# Tuning a minibinder against a Syntrophothermus TPR repeat protein

The binder covered a largely helical surface on the tetratricopeptide TPR_2 repeat protein from Syntrophothermus. Aromatic rings and leucines shared this surface with charged side chains and part of the target's N-terminal segment.

Target sequence: MAGKKKLGMGLDLLLSSVQSSVNQPGGIVDWNRIQSVFDQARREDEAGNVFEAYYLYRLASDLVREKGPAITPEAKSLASQSLNNAAVILYEHGYTAQARRLLEKAVQVCPDNLTARDNLNSLLQGG

Starting minibinder, 86 residues: MKKARVVIISPGDSPRVRELRREVQAYLEEVLSDPSGDWPDADVRFKIWDIAERIFGDRVRAVALYYDEKKDVWVAAVVLSPEEEN

Structure prediction before any mutation:
Amino acid sequence: MAGKKKLGMGLDLLLSSVQSSVNQPGGIVDWNRIQSVFDQARREDEAGNVFEAYYLYRLASDLVREKGPAITPEAKSLASQSLNNAAVILYEHGYTAQARRLLEKAVQVCPDNLTARDNLNSLLQGG
Amino acid sequence: MKKARVVIISPGDSPRVRELRREVQAYLEEVLSDPSGDWPDADVRFKIWDIAERIFGDRVRAVALYYDEKKDVWVAAVVLSPEEEN
Repeated sequence: MAGKKKLGMGLDLLLSSVQSSVNQPGGIVDWNRIQSVFDQARREDEAGNVFEAYYLYRLASDLVREKGPAITPEAKSLASQSLNNAAVILYEHGYTAQARRLLEKAVQVCPDNLTARDNLNSLLQGG
Repeated sequence: MKKARVVIISPGDSPRVRELRREVQAYLEEVLSDPSGDWPDADVRFKIWDIAERIFGDRVRAVALYYDEKKDVWVAAVVLSPEEEN
């Protein structure tokens, strides 16, 4: 077994990030953190670190959903984009049913996300 | 012989948590038994996520996979959000 490829972030960092999010009781949405997570997901995606990107896209969407009291159109758009991009990664790796489910959520969160709508329609057309 | 340990981070222990632990453990043991030495990459972690999502749906928050050199064991961690009330 060759040493595993870099995971992008260690277990401690990953768990700390998730625990901090879960332990924030009734907190106000921190758009700087959510935007930073999304931007990092984009960088990992561009670098070919596909699972790291997938995780960060899912995290960005989860953070928006968990902070629902102050959801703005901008936040809905970012969550929708995050779900769309996570779905593309799943599709490219053969997880088509899961990709469809994420695209449906992306359209539900932000119906005006034309990219997500086009991707969902393409997937439903078999392609 | 390569060893695997699965940690499910969730409020409480339940039959579904034990099911998830068993399924991920079995999958990792299969992967680690592969004599070709092909090693886990993004696909192994995607598969662990897929297993967890089949059992817990949208509660799956994170998946990590790493090697603990001190114990000579591969560790898979699945983090679940608390039960949602709908």

All structures and binding outcomes here were computed, and none came from an assay. Each candidate added several swaps to the best design so far, called the reference, so no swap was tested alone. Residues belong to the binder unless marked as the target's.

## Arg45→Val / Asp50→Leu / Val63→Phe

On helix 2, Arg45 touched target Phe51 and formed a salt bridge with target Glu52, while Asp50 hydrogen-bonded to target Gln98. Val63, on strand 2, grazed target Leu14 and Phe51. The swaps were predicted to diminish binding greatly. No reliable complex emerged, perhaps because polar contacts vanished as bulk was added.

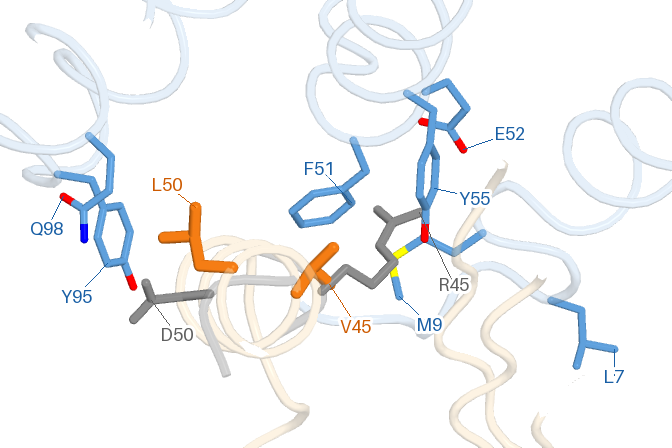
Arg45→Val / Asp50→Leu near target Phe51, Glu52 and Gln98, with old side chains gray, new ones orange and target residues blue. Each close-up shows one of several predicted models, with close polar atoms joined by dashes; only those that persist from model to model count as bonds in the text.

## Phe46→Lys / Arg61→Met / Val79→Ala

Phe46, on helix 2, nestled among target Val50, Phe51, Tyr54, Ile89, Leu90, His93 and Tyr95. Arg61, on strand 2, paired with target Asp62 and Glu66 and, like Val79 on strand 3, touched target Val18. Predicted binding diminished sharply. The binder could not be placed confidently, plausibly because lysine brought charge into a mostly nonpolar pocket.

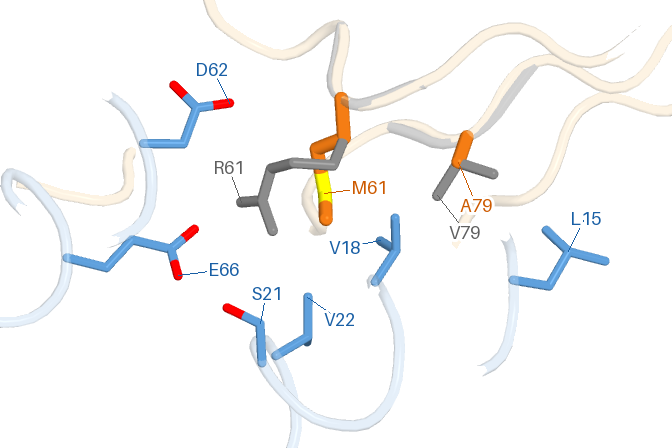
Arg61→Met / Val79→Ala near target Val18, Asp62 and Glu66.

## Phe46→Asn / Glu53→Leu

Phe46 filled that pocket, and Glu53, farther along the helix, formed a salt bridge with target Arg58. This pair was predicted to diminish binding severely. Docking was uncertain; small, polar asparagine probably could not replace the ring.

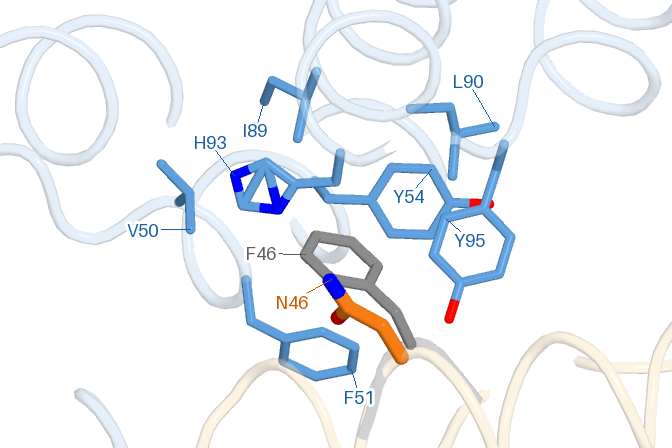
Phe46→Asn among target Phe51, Tyr54, Leu90 and Tyr95.

## Trp49→Gln / Asp50→Ser / Val63→Met

Trp49, on helix 2, lay against target Phe51, Tyr54, Tyr55 and Arg58. Asp50 bonded to target Gln98, and Val63 made only glancing contact. Modelled binding was much diminished, with no dependable arrangement. Losing the broad aromatic face was one likely cause.

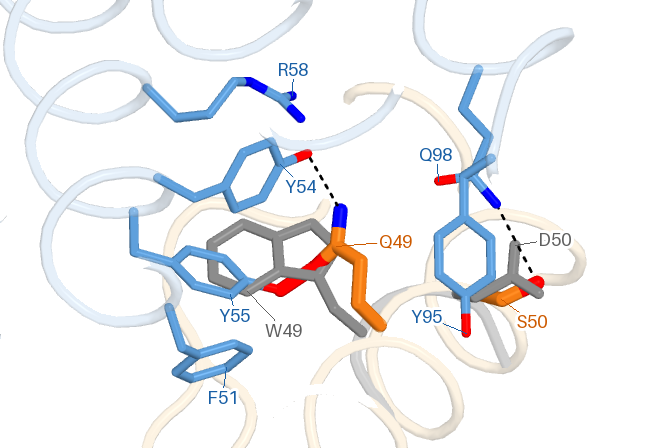
Trp49→Gln / Asp50→Ser near target Phe51, Tyr54 and Gln98.

## Trp49→Phe / Glu53→Leu

Trp49 rested on the target's aromatic cluster, and both it and Glu53 contacted target Arg58. Together the swaps were predicted to boost binding, and this candidate became the reference.

The binder shifted. Phe49 met target Phe51, Tyr54, Leu90 and Tyr95, while Leu53 met target Tyr95 and Gln98. Target Arg58 gained a salt bridge from loop residue Asp58, although it also lay against the like-charged Arg61. Phe46 gave up target Tyr54, Ile89 and Leu90. The smaller ring and nonpolar leucine may have seated the helix better on the hydrophobic patch.

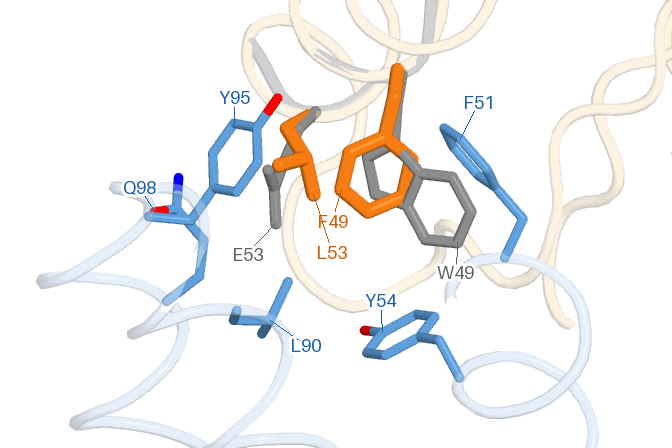
Trp49→Phe / Glu53→Leu beside target Phe51, Tyr54, Leu90, Tyr95 and Gln98.

## Arg5→Lys / Arg45→Gln / Phe49→Glu

Arg5, on strand 1, had no steady target contact. Arg45 reached target Leu7, Phe51 and Glu52, and Phe49 occupied the hydrophobic patch. The combination was expected to diminish binding heavily. It gave no convincing complex, probably because burying glutamate's charge is costly.

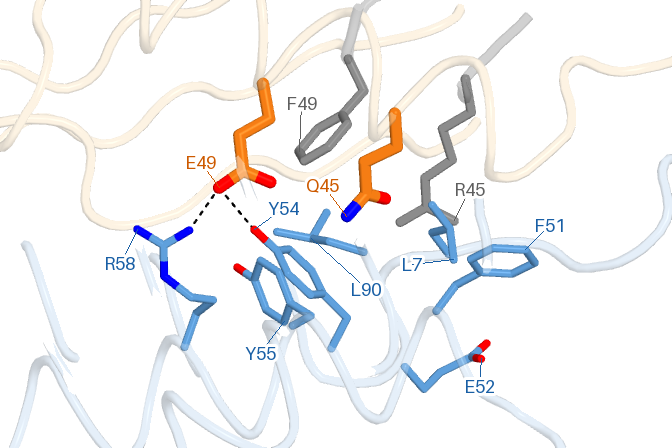
Arg45→Gln / Phe49→Glu near target Phe51, Glu52 and Tyr54.

## Arg61→Tyr / Glu85→Arg

Arg61 leaned on target Tyr55 and Arg58 and paired with target Asp62. Loop residue Glu85 formed salt bridges with target Arg58 and Lys105, though near the like-charged target Asp62. Computed binding diminished by a wide margin.

In a shifted complex, Tyr61 kept its neighbors and hydrogen-bonded to target Asp62, but Arg85 found no steady partner. Asp58 traded its salt bridge with target Arg58 for a backbone hydrogen bond. The lost charge pairs probably outweighed the new contacts.

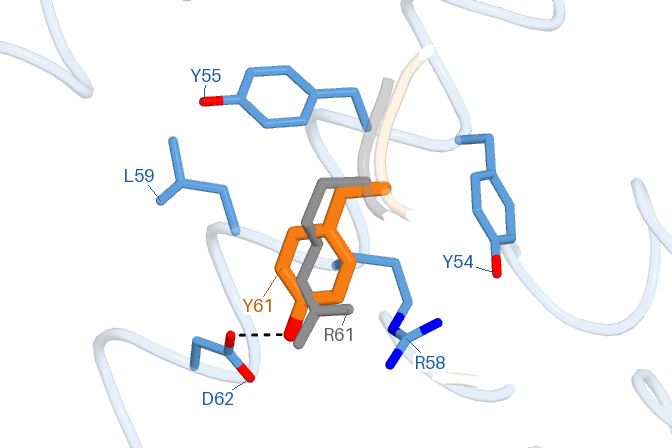
Arg61→Tyr beside target Tyr55, Arg58 and Asp62.

## Arg45→His / Ala62→Glu / Ala77→Gly

Arg45 paired with target Glu52, Ala62 on strand 2 sat against target Leu14 and Tyr55, and Ala77 on strand 3 brushed target Leu11. Replacing them greatly diminished predicted binding and left the placement unresolved. Glutamate may have been too large and charged for alanine's niche.

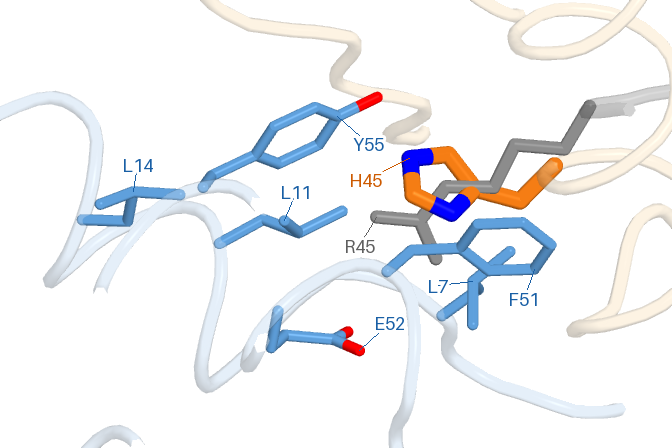
Arg45→His near target Leu7, Phe51 and Glu52.

## Arg45→Asp / Phe49→Glu / Arg61→Ile

Arg45 and Arg61 paired with target Glu52 and Asp62, respectively, while Phe49 lay among the target's rings. Binding was predicted to diminish steeply. No trustworthy complex formed, plausibly because acids now faced both an acidic residue and a hydrophobic patch.

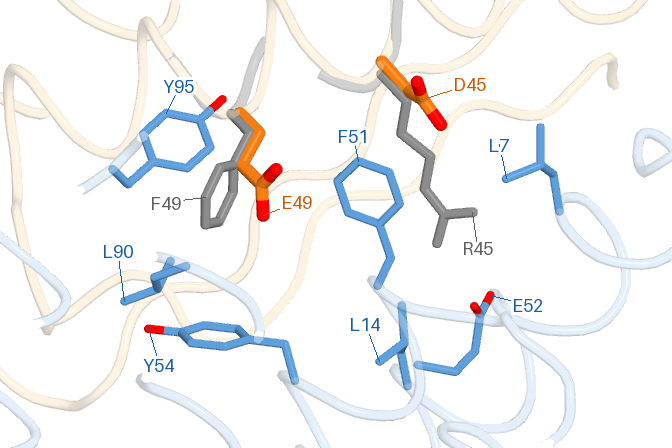
Arg45→Asp / Phe49→Glu near target Phe51, Glu52 and Tyr95.

## Gly37→Asp / Val60→Ile / Ala62→Ser

In the loops, Gly37 had no steady partner and Val60 skimmed target Tyr54 and Arg58. Ala62 touched target Leu14 and Tyr55. The prediction was a boost in binding, and all three swaps entered the reference.

Ser62 kept alanine's contacts and hydrogen-bonded to the backbone of target Phe51, while Phe46 gained contact with target Tyr95. Asp37 made no steady contact, and Ile60 only grazed target Tyr54. Serine's small hydroxyl may have helped, although its bond did not persist in later models.

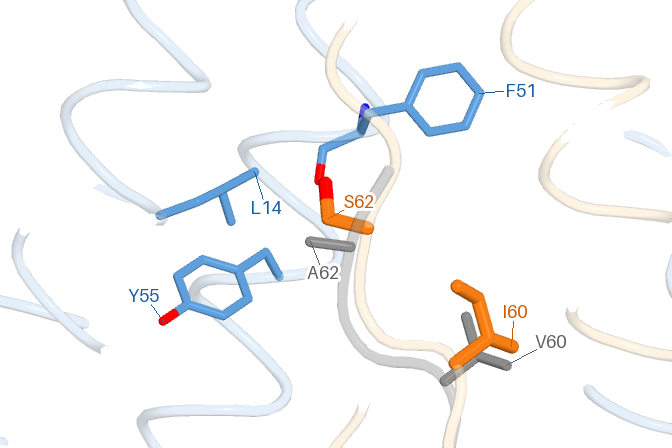
Val60→Ile / Ala62→Ser with target Leu14, Phe51 and Tyr55.

## Met1→Ser / Arg45→Gln / Trp74→Val

Met1 lacked steady contact, Arg45 engaged target Phe51 and Glu52, and Trp74 on strand 3 brushed target Lys5. These swaps were predicted to boost binding and were carried forward as the new reference.

Gln45 stayed against target Phe51 without the salt bridge, suggesting that this charge pair was dispensable. Neither Ser1 nor Val74 held the target, but loop residue Trp39 now reached target Lys5 and Leu7. That indirect gain may have mattered, since the swapped residues' own contacts did not explain the result.

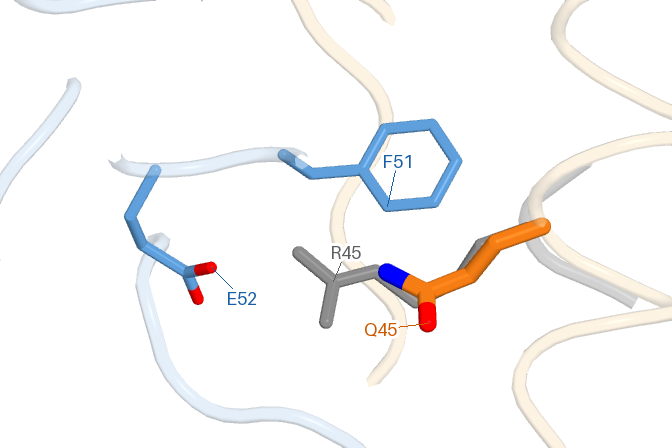
Arg45→Gln beside target Phe51 and Glu52.

## Asp37→Glu / Phe49→Met / Glu85→Tyr

Asp37 had no steady partner, Phe49 touched target Phe51, Tyr54, Leu90 and Tyr95, and Glu85 by now only skimmed target Arg65 and Lys105. Expected binding diminished drastically, and no reliable placement appeared. Methionine is hydrophobic, but its flexible chain may have been a poor substitute for a flat ring.

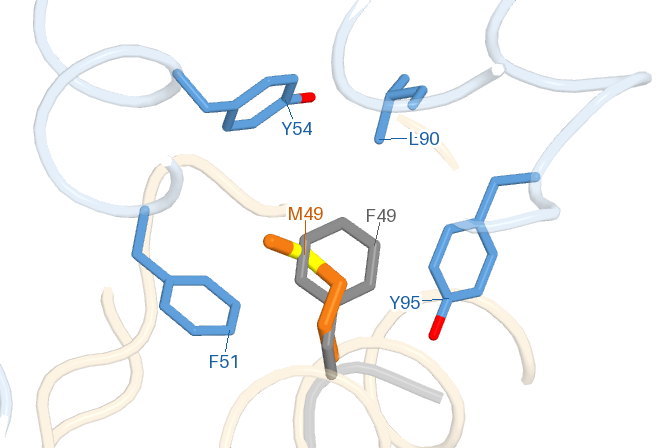
Phe49→Met among target Phe51, Tyr54, Leu90 and Tyr95.

## Phe46→Leu / Tyr66→Met / Asp72→Pro

Phe46 contacted target Phe51, His93 and Tyr95. Tyr66, on strand 2, touched target Leu11, and Asp72, on strand 3, lacked steady contact. The trio was predicted to diminish binding strongly.

Met66 retained its contact, but Leu46 kept only target Phe51, and Trp39 lost target Lys5 and Leu7. Leucine apparently could not span the pocket, and proline may have disturbed the strand.

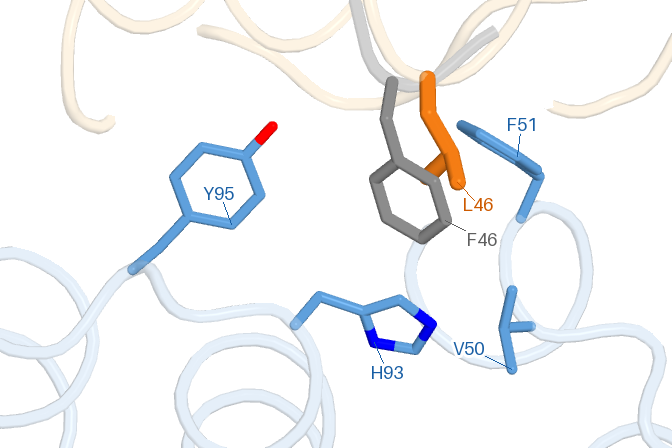
Phe46→Leu near target Phe51, His93 and Tyr95.

## Asp38→Asn / Phe46→Leu / Asp50→Glu

Loop residue Asp38 had no steady partner. Phe46 and Asp50 both touched target Tyr95, the latter with a hydrogen bond. Modelled binding was greatly diminished.

Asn38 gained a backbone hydrogen bond with target Lys4, but Leu46 again reached only target Phe51, and Trp39 lost the same contacts. Glu50 touched target Tyr95 without bonding, and Phe49 lost that ring. A looser hold around this tyrosine was a likely cause.

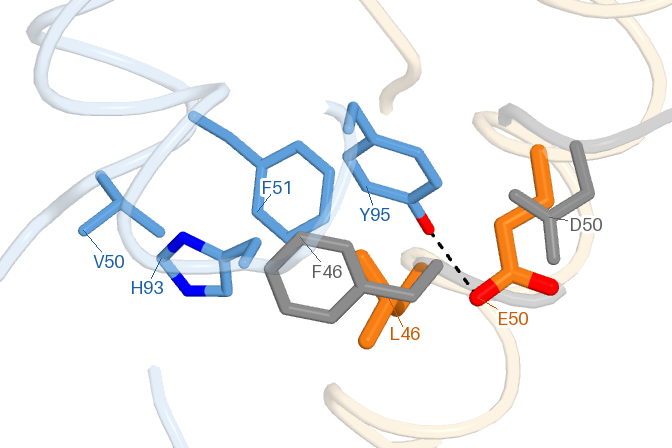
Phe46→Leu / Asp50→Glu near target Phe51, His93 and Tyr95.

## Asp37→Met / Phe46→Trp / Ser62→Val

Asp37 made no steady contact, Phe46 lay against three target rings, and Ser62 touched target Tyr55. The swaps sharply diminished computed binding.

Trp46 kept those rings and added target Val50, and Val62 added target Leu14. However, Asp50 lost its hydrogen bond, Arg61 lost target Tyr55, and Val63 lost target Phe51. The extra bulk may have pushed neighbors out of position.

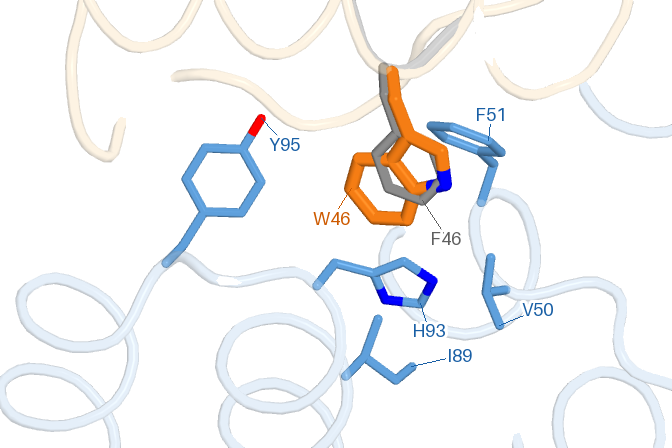
Phe46→Trp among target Val50, Phe51, His93 and Tyr95.

## Phe46→Asp / Tyr66→Phe / Asp72→Val

Phe46 sat in its aromatic pocket, Tyr66 met target Leu11, and Asp72 had no steady partner. Binding was predicted to diminish severely, with no credible complex. Charge in the pocket seemed a likelier cause than the missing tyrosine hydroxyl.

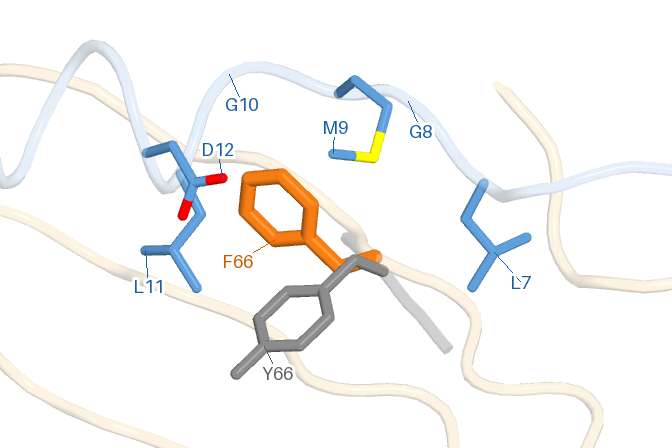
Tyr66→Phe near target Leu7, Leu11 and Asp12.

## Ile9→Met / Trp39→Asp / Asp50→Trp

Ile9, on strand 1, lacked steady contact. Trp39 covered target Met1, Lys5 and Leu7, and Asp50 bonded to target Tyr95. For this candidate, predicted binding diminished greatly and docking was unresolved. Removing one large ring may have cost packing, while adding another may have crowded the helix.

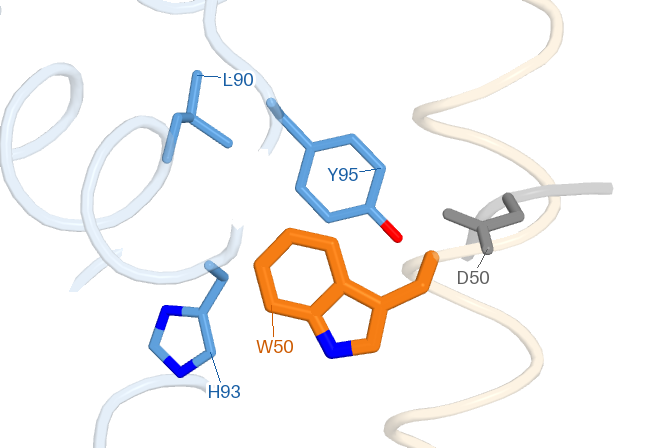
Asp50→Trp near target Leu90, His93 and Tyr95.

## Phe49→Glu / Leu53→Glu / Leu65→Pro

Phe49 and Leu53 shared target Tyr95, while Leu65, on strand 2, grazed target Leu7. These changes were expected to diminish binding steeply. No dependable complex resulted, plausibly because two charges faced the hydrophobic patch and proline removed a backbone hydrogen-bond donor.

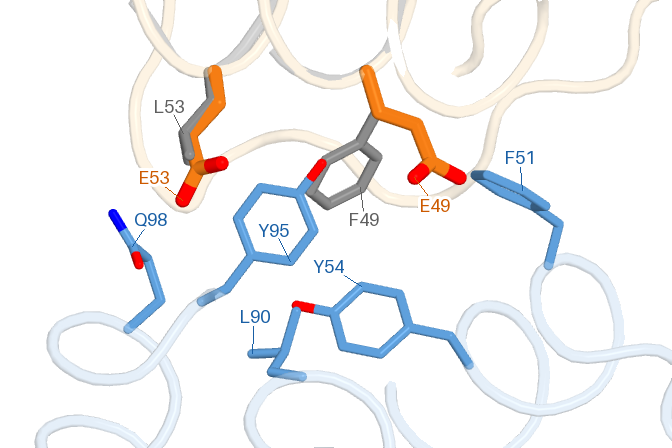
Phe49→Glu / Leu53→Glu near target Tyr54, Tyr95 and Gln98.

## Phe49→Leu / Ser62→Thr / Leu65→Ile

Phe49 occupied the hydrophobic patch, Ser62 met target Tyr55, and Leu65 lightly touched target Leu7. Predicted binding was far diminished, and the binder's position was uncertain. Even these conservative swaps may have spoiled the fit by removing a ring and adding branching near the backbone.

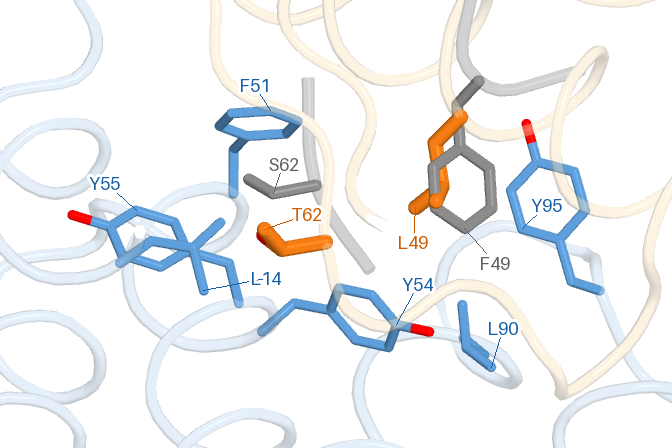
Phe49→Leu / Ser62→Thr near target Phe51, Tyr54 and Tyr55.

## The resulting design

The best design came from the Met1→Ser / Arg45→Gln / Trp74→Val candidate, which inherited Trp49→Phe / Glu53→Leu and Gly37→Asp / Val60→Ile / Ala62→Ser. Together these swaps were predicted to boost binding greatly over the start, with a confidently modelled interface.

Final sequence: SKKARVVIISPGDSPRVRELRREVQAYLEEVLSDPSDDWPDADVQFKIFDIALRIFGDRIRSVALYYDEKKDVVVAAVVLSPEEEN

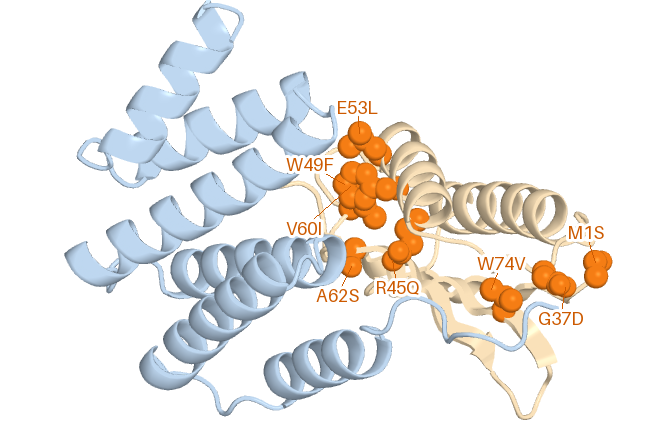
The final complex, with the target pale blue, the binder pale orange and side chains that differ from the start as orange spheres.

## What this target wanted from a binder

The predictions favored a hydrophobic face on helix 2, with Phe46, Phe49 and Leu53 covering target Phe51, Tyr54, Leu90, His93 and Tyr95. Beside them, short Asp50 hydrogen-bonded to target Tyr95, and neutral glutamine sufficed at position 45.

Around that core, the favored design paired Asp58 with target Arg58 and Lys105, and Arg61 with target Asp62. It kept position 62 small against target Tyr55 and laid Trp39 and Tyr66 on the target's N-terminal segment.

Because swaps came in groups, the cautions remained inferences. The predictions argued against charged or non-aromatic side chains at 46 and 49, tryptophan at 46, anything larger than serine at 62, proline in the strands, and giving up Asp50 or Arg61. Above all, they favored two phenylalanines fitted into the target's aromatic patch, with complementary charges alongside.